How does a small protein grip a surface where greasy side chains, charged groups and exposed backbone lie side by side? It has to cover the nonpolar parts while repaying each polar group for the water it loses. That was the problem posed by this target, a nucleotidyltransferase domain-containing protein from a Planctomycetota bacterium.

The target sequence: MYMKEFSTELLNEITKRLAESIHPERIYLFGSHAAGNADDDSDVDLLAVVPDTDRSTREIAIEGRSSLSDFLISFDLIVCTKSQFDRYVDVKNTIMNEVLCDGRLVYGS

The starting binder, of 83 residues: SPNATVYAAIRGVPFTVPIRDGVLTLDEPPDPELELGEFEVELDPEILRRIRAGEDVIFTATVEDINGEPVEVEFEVLREYRR

The predicted pose of the binder on its target:
Amino acid sequence: MYMKEFSTELLNEITKRLAESIHPERIYLFGSHAAGNADDDSDVDLLAVVPDTDRSTREIAIEGRSSLSDFLISFDLIVCTKSQFDRYVDVKNTIMNEVLCDGRLVYGS
Amino acid sequence: SPNATVYAAIRGVPFTVPIRDGVLTLDEPPDPELELGEFEVELDPEILRRIRAGEDVIFTATVEDINGEPVEVEFEVLREYRR
């Protein structure tokens, strides 16, 4: 539970908790950990794609972050809907586009 | 440092946005459906301080839409990028 280093085991536990908490269709890892240039101070950057919903993606992200509150490593969770992902995946400067270019699918399909 | 990149939600869409010398910039128009052109937003020093302190920051600024008309836009800064 109290892992300090990024690892496949940590990532699996993170994705399990997020799956149970916010029910995403898929989760991408992006940023320095996906690019392989992370250091000890690097955040774990995650994009969760959830089914379309009238719920605020900000509220969903808060729920997801709460499910991870006992980990020692720094992380950031951004949530978008499937429609947002599909709409913006080809739009420069969006997180969706960054995930397409440099991200790695770590949960779902 | 006066230079940073942040994740920011702009009308609910999360972007990677550079801040240079206190100016938040989006060099390429996002999506026409957001109805915004390219913009630069000079950040109040207090807003910039809060961003750098890692606080949750939501603010509004006036930018130009795709027609050059002023429109008030809400920005939610999610966190500083590249940690």
């Amino acid at each position: 539970m109290y892992m300090k280093e990024f690892s496949t085991e940590l990532l699996n536990e993170i994705t399990k908790r997020l799956a149970e908490s916010i029910h995403p269709e898929r989760i991408y890892l992006f940023g320095s950990h996906a690019a392989g240039n992370a250091d000890d101070d690097s955040d774990v950057d995650l994009l969760a794609v959830v089914p379309d919903t009238d719920r605020s993606t900000r509220e969903i992200a808060i729920e997801g972050r709460s499910s991870l509150s006992d980990f020692l490593i720094s992380f950031d969770l951004i949530v978008c809907t499937k429609s947002q992902f599909d709409r913006y995946v080809d739009v420069k400067n969006t997180i969706m586009n960054e995930v397409l270019c440099d991200g790695r699918l770590v949960y779902g399909s | 440092s006066p230079n940073a990149t942040v994740y920011a939600a702009i009308r609910g869409v999360p972007f990677t946005v550079p801040i240079r010398d206190g100016v938040l910039t989006l060099d390429e128009p996002p999506d026409p459906e957001l109805e915004l052109g390219e913009f630069e937003v000079e950040l109040d020093p207090e807003i910039l301080r809060r961003i750098r302190a890692g606080e949750d920051v939501i603010f509004t600024a006036t930018v130009e839409d795709i027609n050059g008309e002023p429109v008030e836009v809400e920005f939610e800064v999610l966190r500083e990028y590249r940690r």

All structures here were computed, so every effect on binding is a prediction, not a measurement.

At the start, the binder's second strand paired with the backbone of target N93 and I95. A binder loop lay against target R87, Y88 and K92, while the sixth strand reached target R58, D76 and I78. Each trial changed the parent sequence, meaning the best design up to that point.

Trial 1 was A8→L + T16→I. Binder A8 had no steady target contact, and T16 made a backbone hydrogen bond with target N93. The modelled interface improved, and both changes were kept. L8 stayed out of contact, while I16 retained the bond and packed against target T94, I95 and E98. That added packing may have helped, though this trial could not separate the changes.

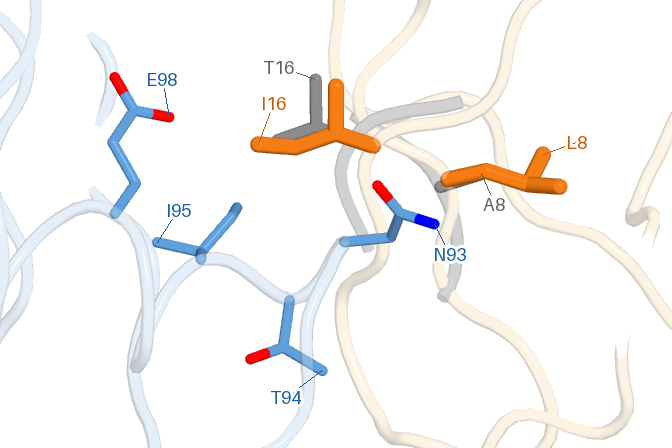
A8→L + T16→I with target N93, T94, I95 and E98; old side chains are gray, new ones orange and target residues blue. Each close-up shows one of several predicted models, with close polar atoms joined by dashes; the description keeps to bonds found in a majority of the models.

Trial 2, L26→S, replaced a third-strand leucine that had no steady hold on the target. Predicted binding was essentially unchanged, so leucine stayed. Serine made no contact either, and gains elsewhere, including a salt bridge from binder R83 to target D102, brought no evident benefit.

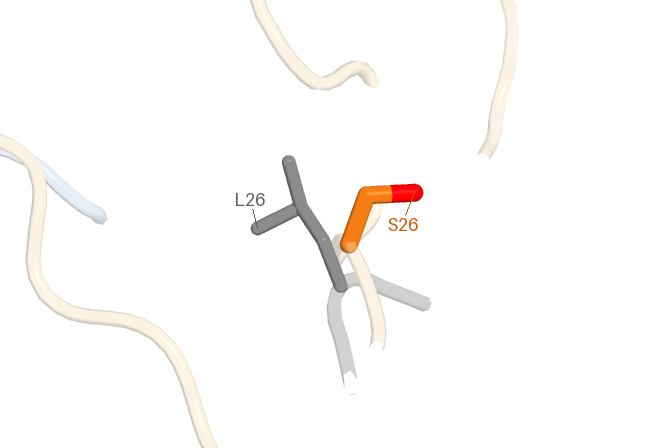
L26→S, with no target residue near enough to draw.

In trial 3, I16→L altered the side chain lying against target T94, I95 and E98. This was a poorer predicted binder and was dropped. It could not be placed reliably on the target, so any explanation is tentative: isoleucine's branch next to the backbone suits strands, and leucine's shape may have fitted less well.

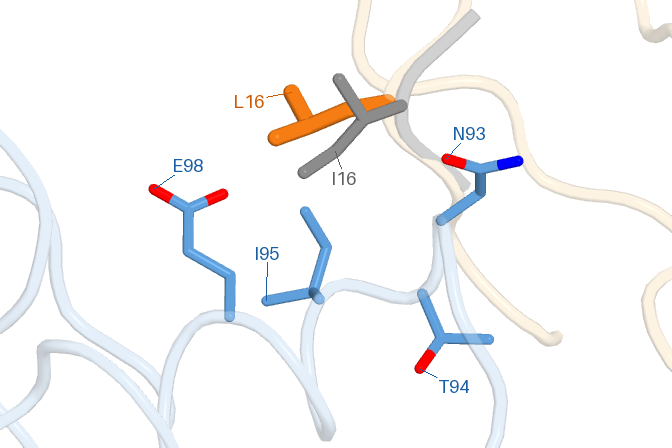
I16→L with target N93, T94, I95 and E98.

Trial 4 made E80→I in the sixth strand, where the glutamate had no lasting target contact. The design was predicted to bind better and became the parent sequence. I80 made no contact itself, but binder L26 now met target N93, and binder D56 formed a salt bridge with target R58. The effect was presumably indirect, perhaps through a steadier strand.

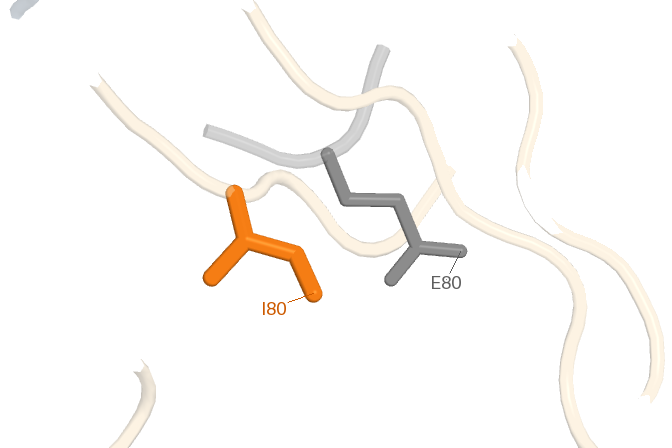
E80→I, with no target residue within drawing range.

Trial 5, P70→E, changed another sixth-strand residue without a steady contact. The modelled interface fared about the same, and proline remained. E70 found no partner, and the bridge from binder D56 to target R58 vanished at no apparent cost.

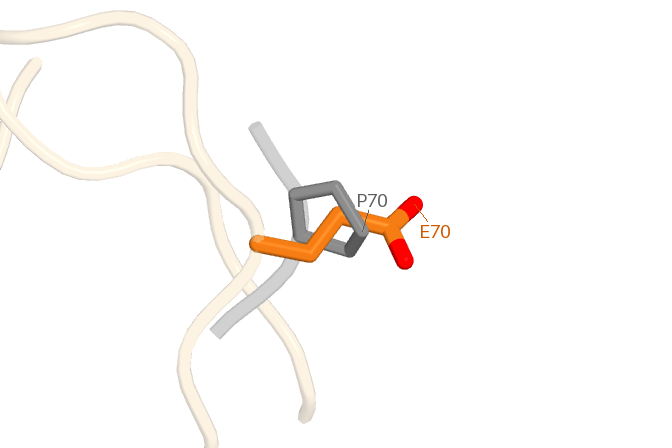
P70→E, shown without target residues because none lies close.

Trial 6 was P14→L. This binder proline nestled against target I78, I95 and M96 and made a backbone hydrogen bond with I95. Predicted binding became far worse, and the change was rejected. No dependable binding arrangement emerged. Plausibly, the compact ring both filled this nonpolar spot and held the backbone ready for pairing.

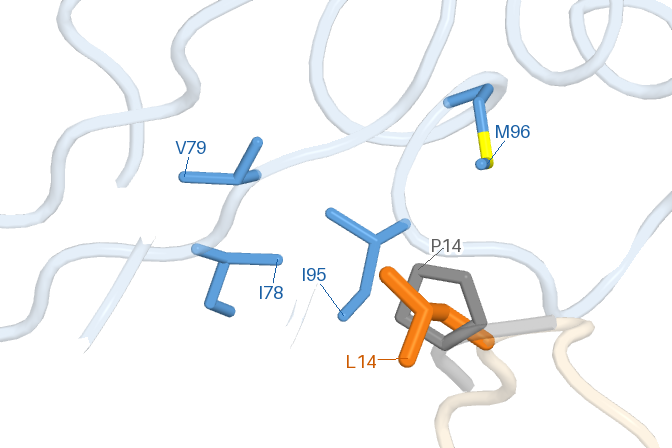
P14→L with target I78, V79, I95 and M96.

Trial 7 combined L26→S + E28→N. Binder L26 now rested on target N93, and E28 packed against target K92 and formed a salt bridge with it. The modelled interface deteriorated, so neither was kept. The binder shifted, S26 made no steady contact, and N28 hydrogen-bonded to target N93 instead. Binder Y7 also lost its hydrogen bond to target D45, and F15 its packing on N93. Either change could have been responsible.

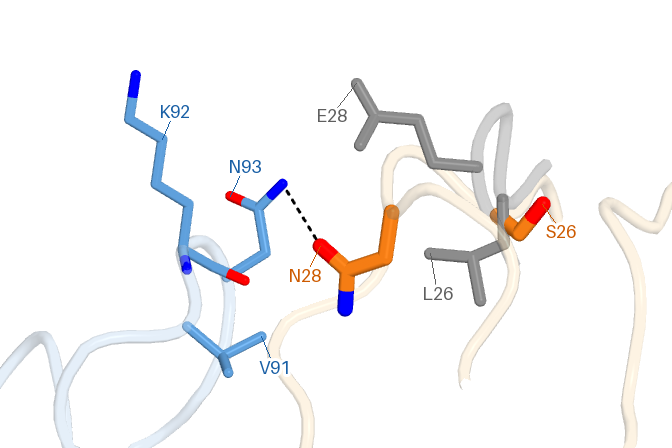
L26→S + E28→N with target V91, K92 and N93, the old binder superimposed on the new pose.

In trial 8, R79→G removed an arginine that packed against target D76 and formed a salt bridge with it. The result was a better predicted binder, and it was carried forward. G79 only grazed D76, but the backbone of binder I80 gained a hydrogen bond to it, while binder D56 lost its bridge to target R58. Removing the long side chain may have let the strand settle closer.

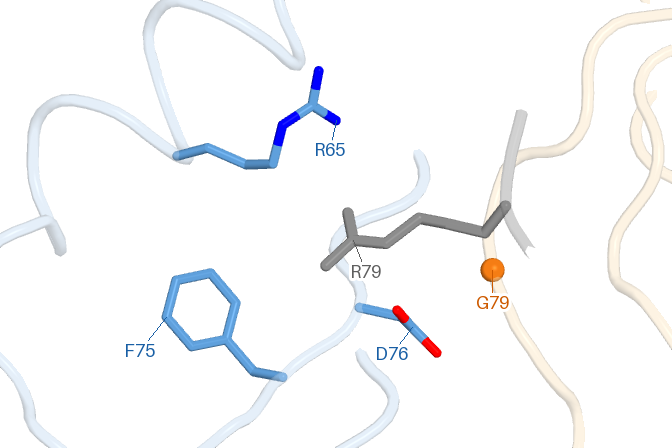
R79→G with target R65, F75 and D76.

Trial 9, I16→T, restored the starting residue where isoleucine lay against target I95 and E98. It was predicted to bind worse, so isoleucine stayed. Threonine kept those contacts and added a hydrogen bond to the backbone of target N93, but binder I80 lost its bond to target D76. A hydroxyl was apparently a poor substitute for nonpolar surface here.

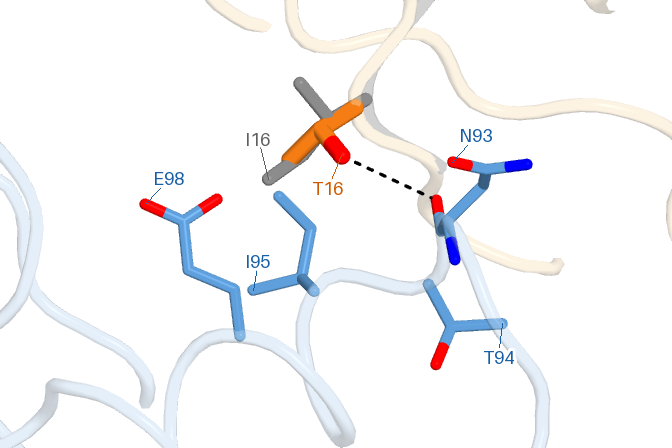
I16→T with target N93, T94, I95 and E98.

Trial 10 was D31→E. The binder's loop aspartate formed a salt bridge with target R87, and both packed against and hydrogen-bonded to target Y88. Predicted binding held roughly level, and D31 was retained. E31 traded those polar links for packing on target Y88 and V91, and the bond from binder I80 to target D76 disappeared. None of the lost links seemed indispensable.

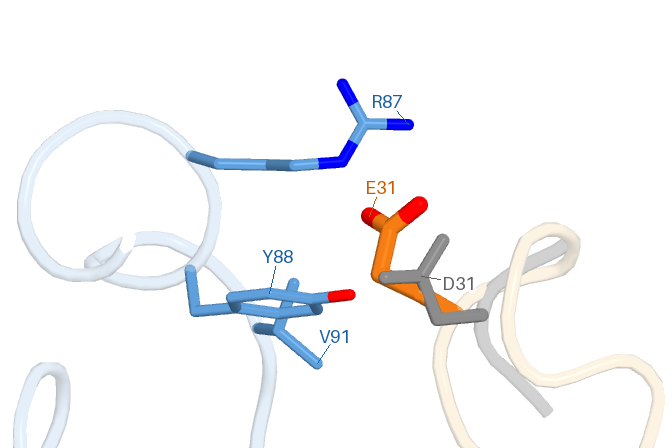
D31→E with target R87, Y88 and V91.

Trial 11, L78→K, replaced the binder leucine that leaned on target I78. The modelled interface deteriorated sharply, and the change was discarded. Lysine still reached I78, and binder Y81 gained packing on target F30 and D45, but binder Y7 lost its packing on D45 and I80 its bond to target D76. A positive charge was probably costly beside a nonpolar residue and near target R58.

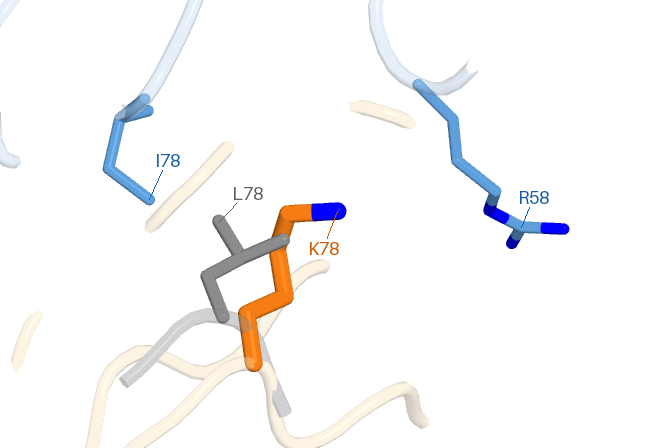
L78→K with target R58 and I78.

In trial 12, L34→F enlarged a loop residue that just brushed target Y88. This design was predicted to bind better and took over as the parent sequence. Phenylalanine also touched Y88 only lightly, so the contacts did not explain the gain.

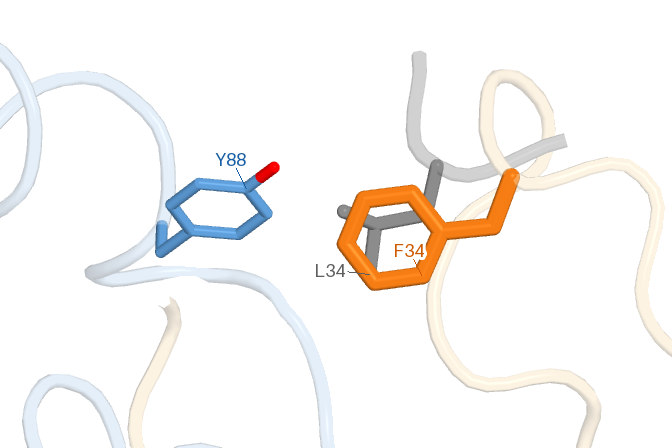
L34→F with target Y88.

Trial 13 paired I16→M + Y81→Q. Binder I16 packed on target I95 and E98, and Y81 on target G31 and S32. The modelled interface improved, and both were adopted. M16 preserved that packing and the backbone bond to target N93, while Q81 only skimmed target G31, S32 and D45. Flexible methionine may have fitted where leucine had not, but the credit could not be divided.

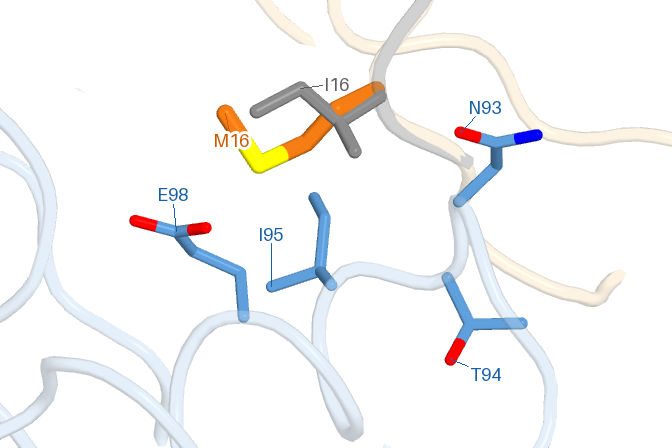
I16→M with target N93, T94, I95 and E98.

Trial 14, L26→Y, put an aromatic ring in place of the leucine touching target N93. It gave a poorer predicted binder and was set aside. Tyrosine made no steady contact, perhaps because it could not occupy the same space.

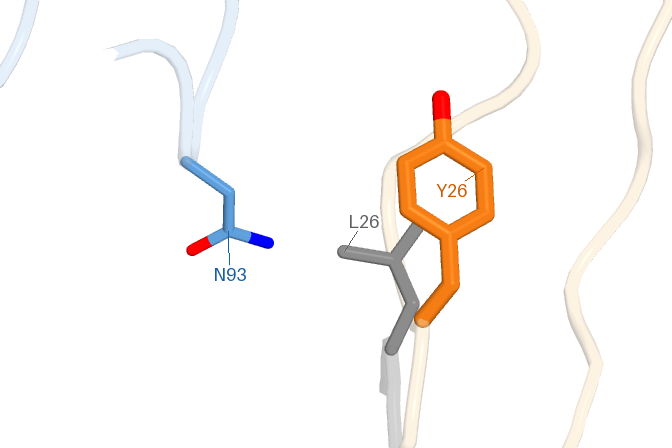
L26→Y with target N93.

Trial 15 made D31→Y, replacing the aspartate that bridged to target R87 and packed on target Y88. Predicted binding worsened, and aspartate stayed. Tyrosine lay against target R87, Y88 and V91. Since glutamate had been tolerated without the bridge, a negative charge near R87 may have mattered more than that particular pairing.

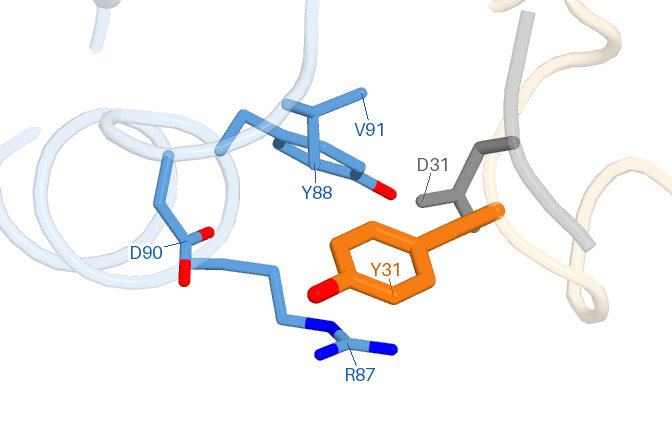
D31→Y with target R87, Y88, D90 and V91.

Trial 16 was E28→Q + E33→T. Binder E28 packed on target K92, while E33 formed a salt bridge with target R87 and a hydrogen bond with Y88. The modelled interface deteriorated, so both glutamates remained. Q28 still touched K92, and T33 made just a hydrogen bond to R87. Losing negative charge opposite these basic residues was the likely cause, though neither change was tested alone.

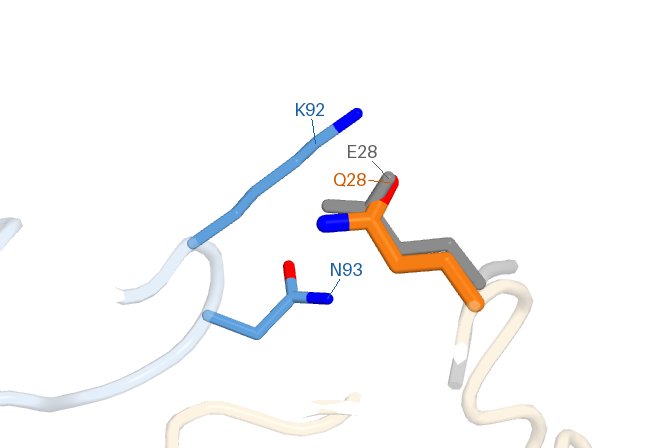
E28→Q with target K92 and N93.

Trial 17, L26→Q, placed an amide where leucine met target N93. The design was predicted to bind worse, and leucine was kept. Glutamine both packed on N93 and hydrogen-bonded to it, so the contacts did not account for the decline; leucine may also have supported the binder's own fold.

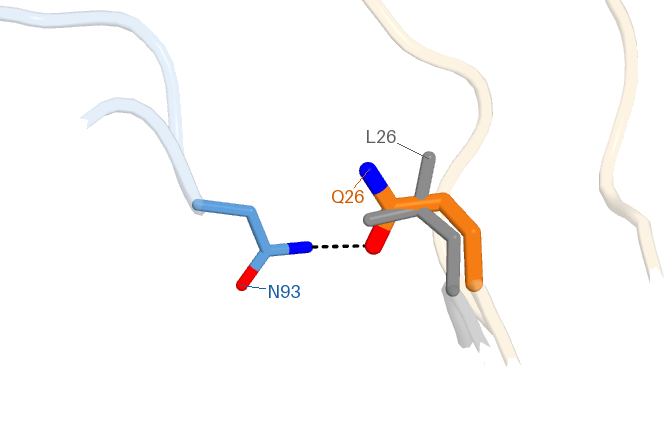
L26→Q with target N93.

The best design overall came from trial 13 and carried A8→L + T16→M + L34→F + R79→G + E80→I + Y81→Q. It was a far better predicted binder than the start, with a confidently modelled interface.

The final sequence: SPNATVYLAIRGVPFMVPIRDGVLTLDEPPDPEFELGEFEVELDPEILRRIRAGEDVIFTATVEDINGEPVEVEFEVLGIQRR

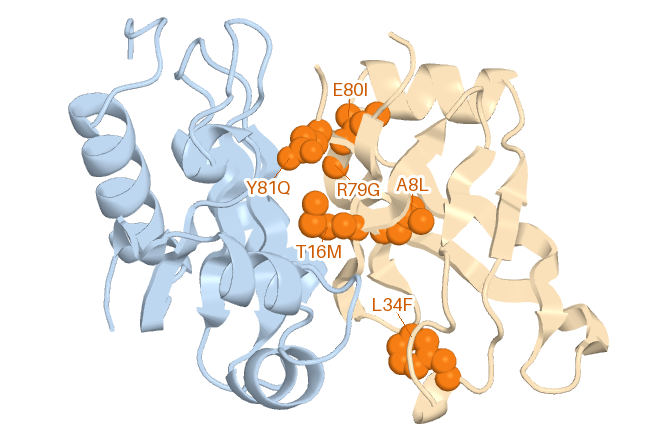
The final complex, with the target pale blue, the binder pale orange and side chains that differ from the start as orange spheres.

What, then, did this target want? The predictions favored a strand paired with the backbone of target N93 and I95, with proline at binder position 14 against target I78, I95 and M96. Position 16 suited isoleucine, or methionine in company with Q81. Binder Y7, never varied, lay across target F30, I78 and I95, and binder L78 supplied nonpolar cover for target I78.

Around that center, the predictions favored acidic side chains at binder positions 28, 31 and 33, facing target K92 and R87, along with L26 beside target N93 and F34 beside target Y88. Near target D76, they preferred glycine at binder 79 and isoleucine at 80.

The choices to avoid were leucine at binder 14 or 16, threonine at 16, lysine at 78, tyrosine or glutamine at 26, and stripping the loop of its negative charge. An extra hydrogen bond or salt bridge was, by itself, no guarantee of better predicted binding.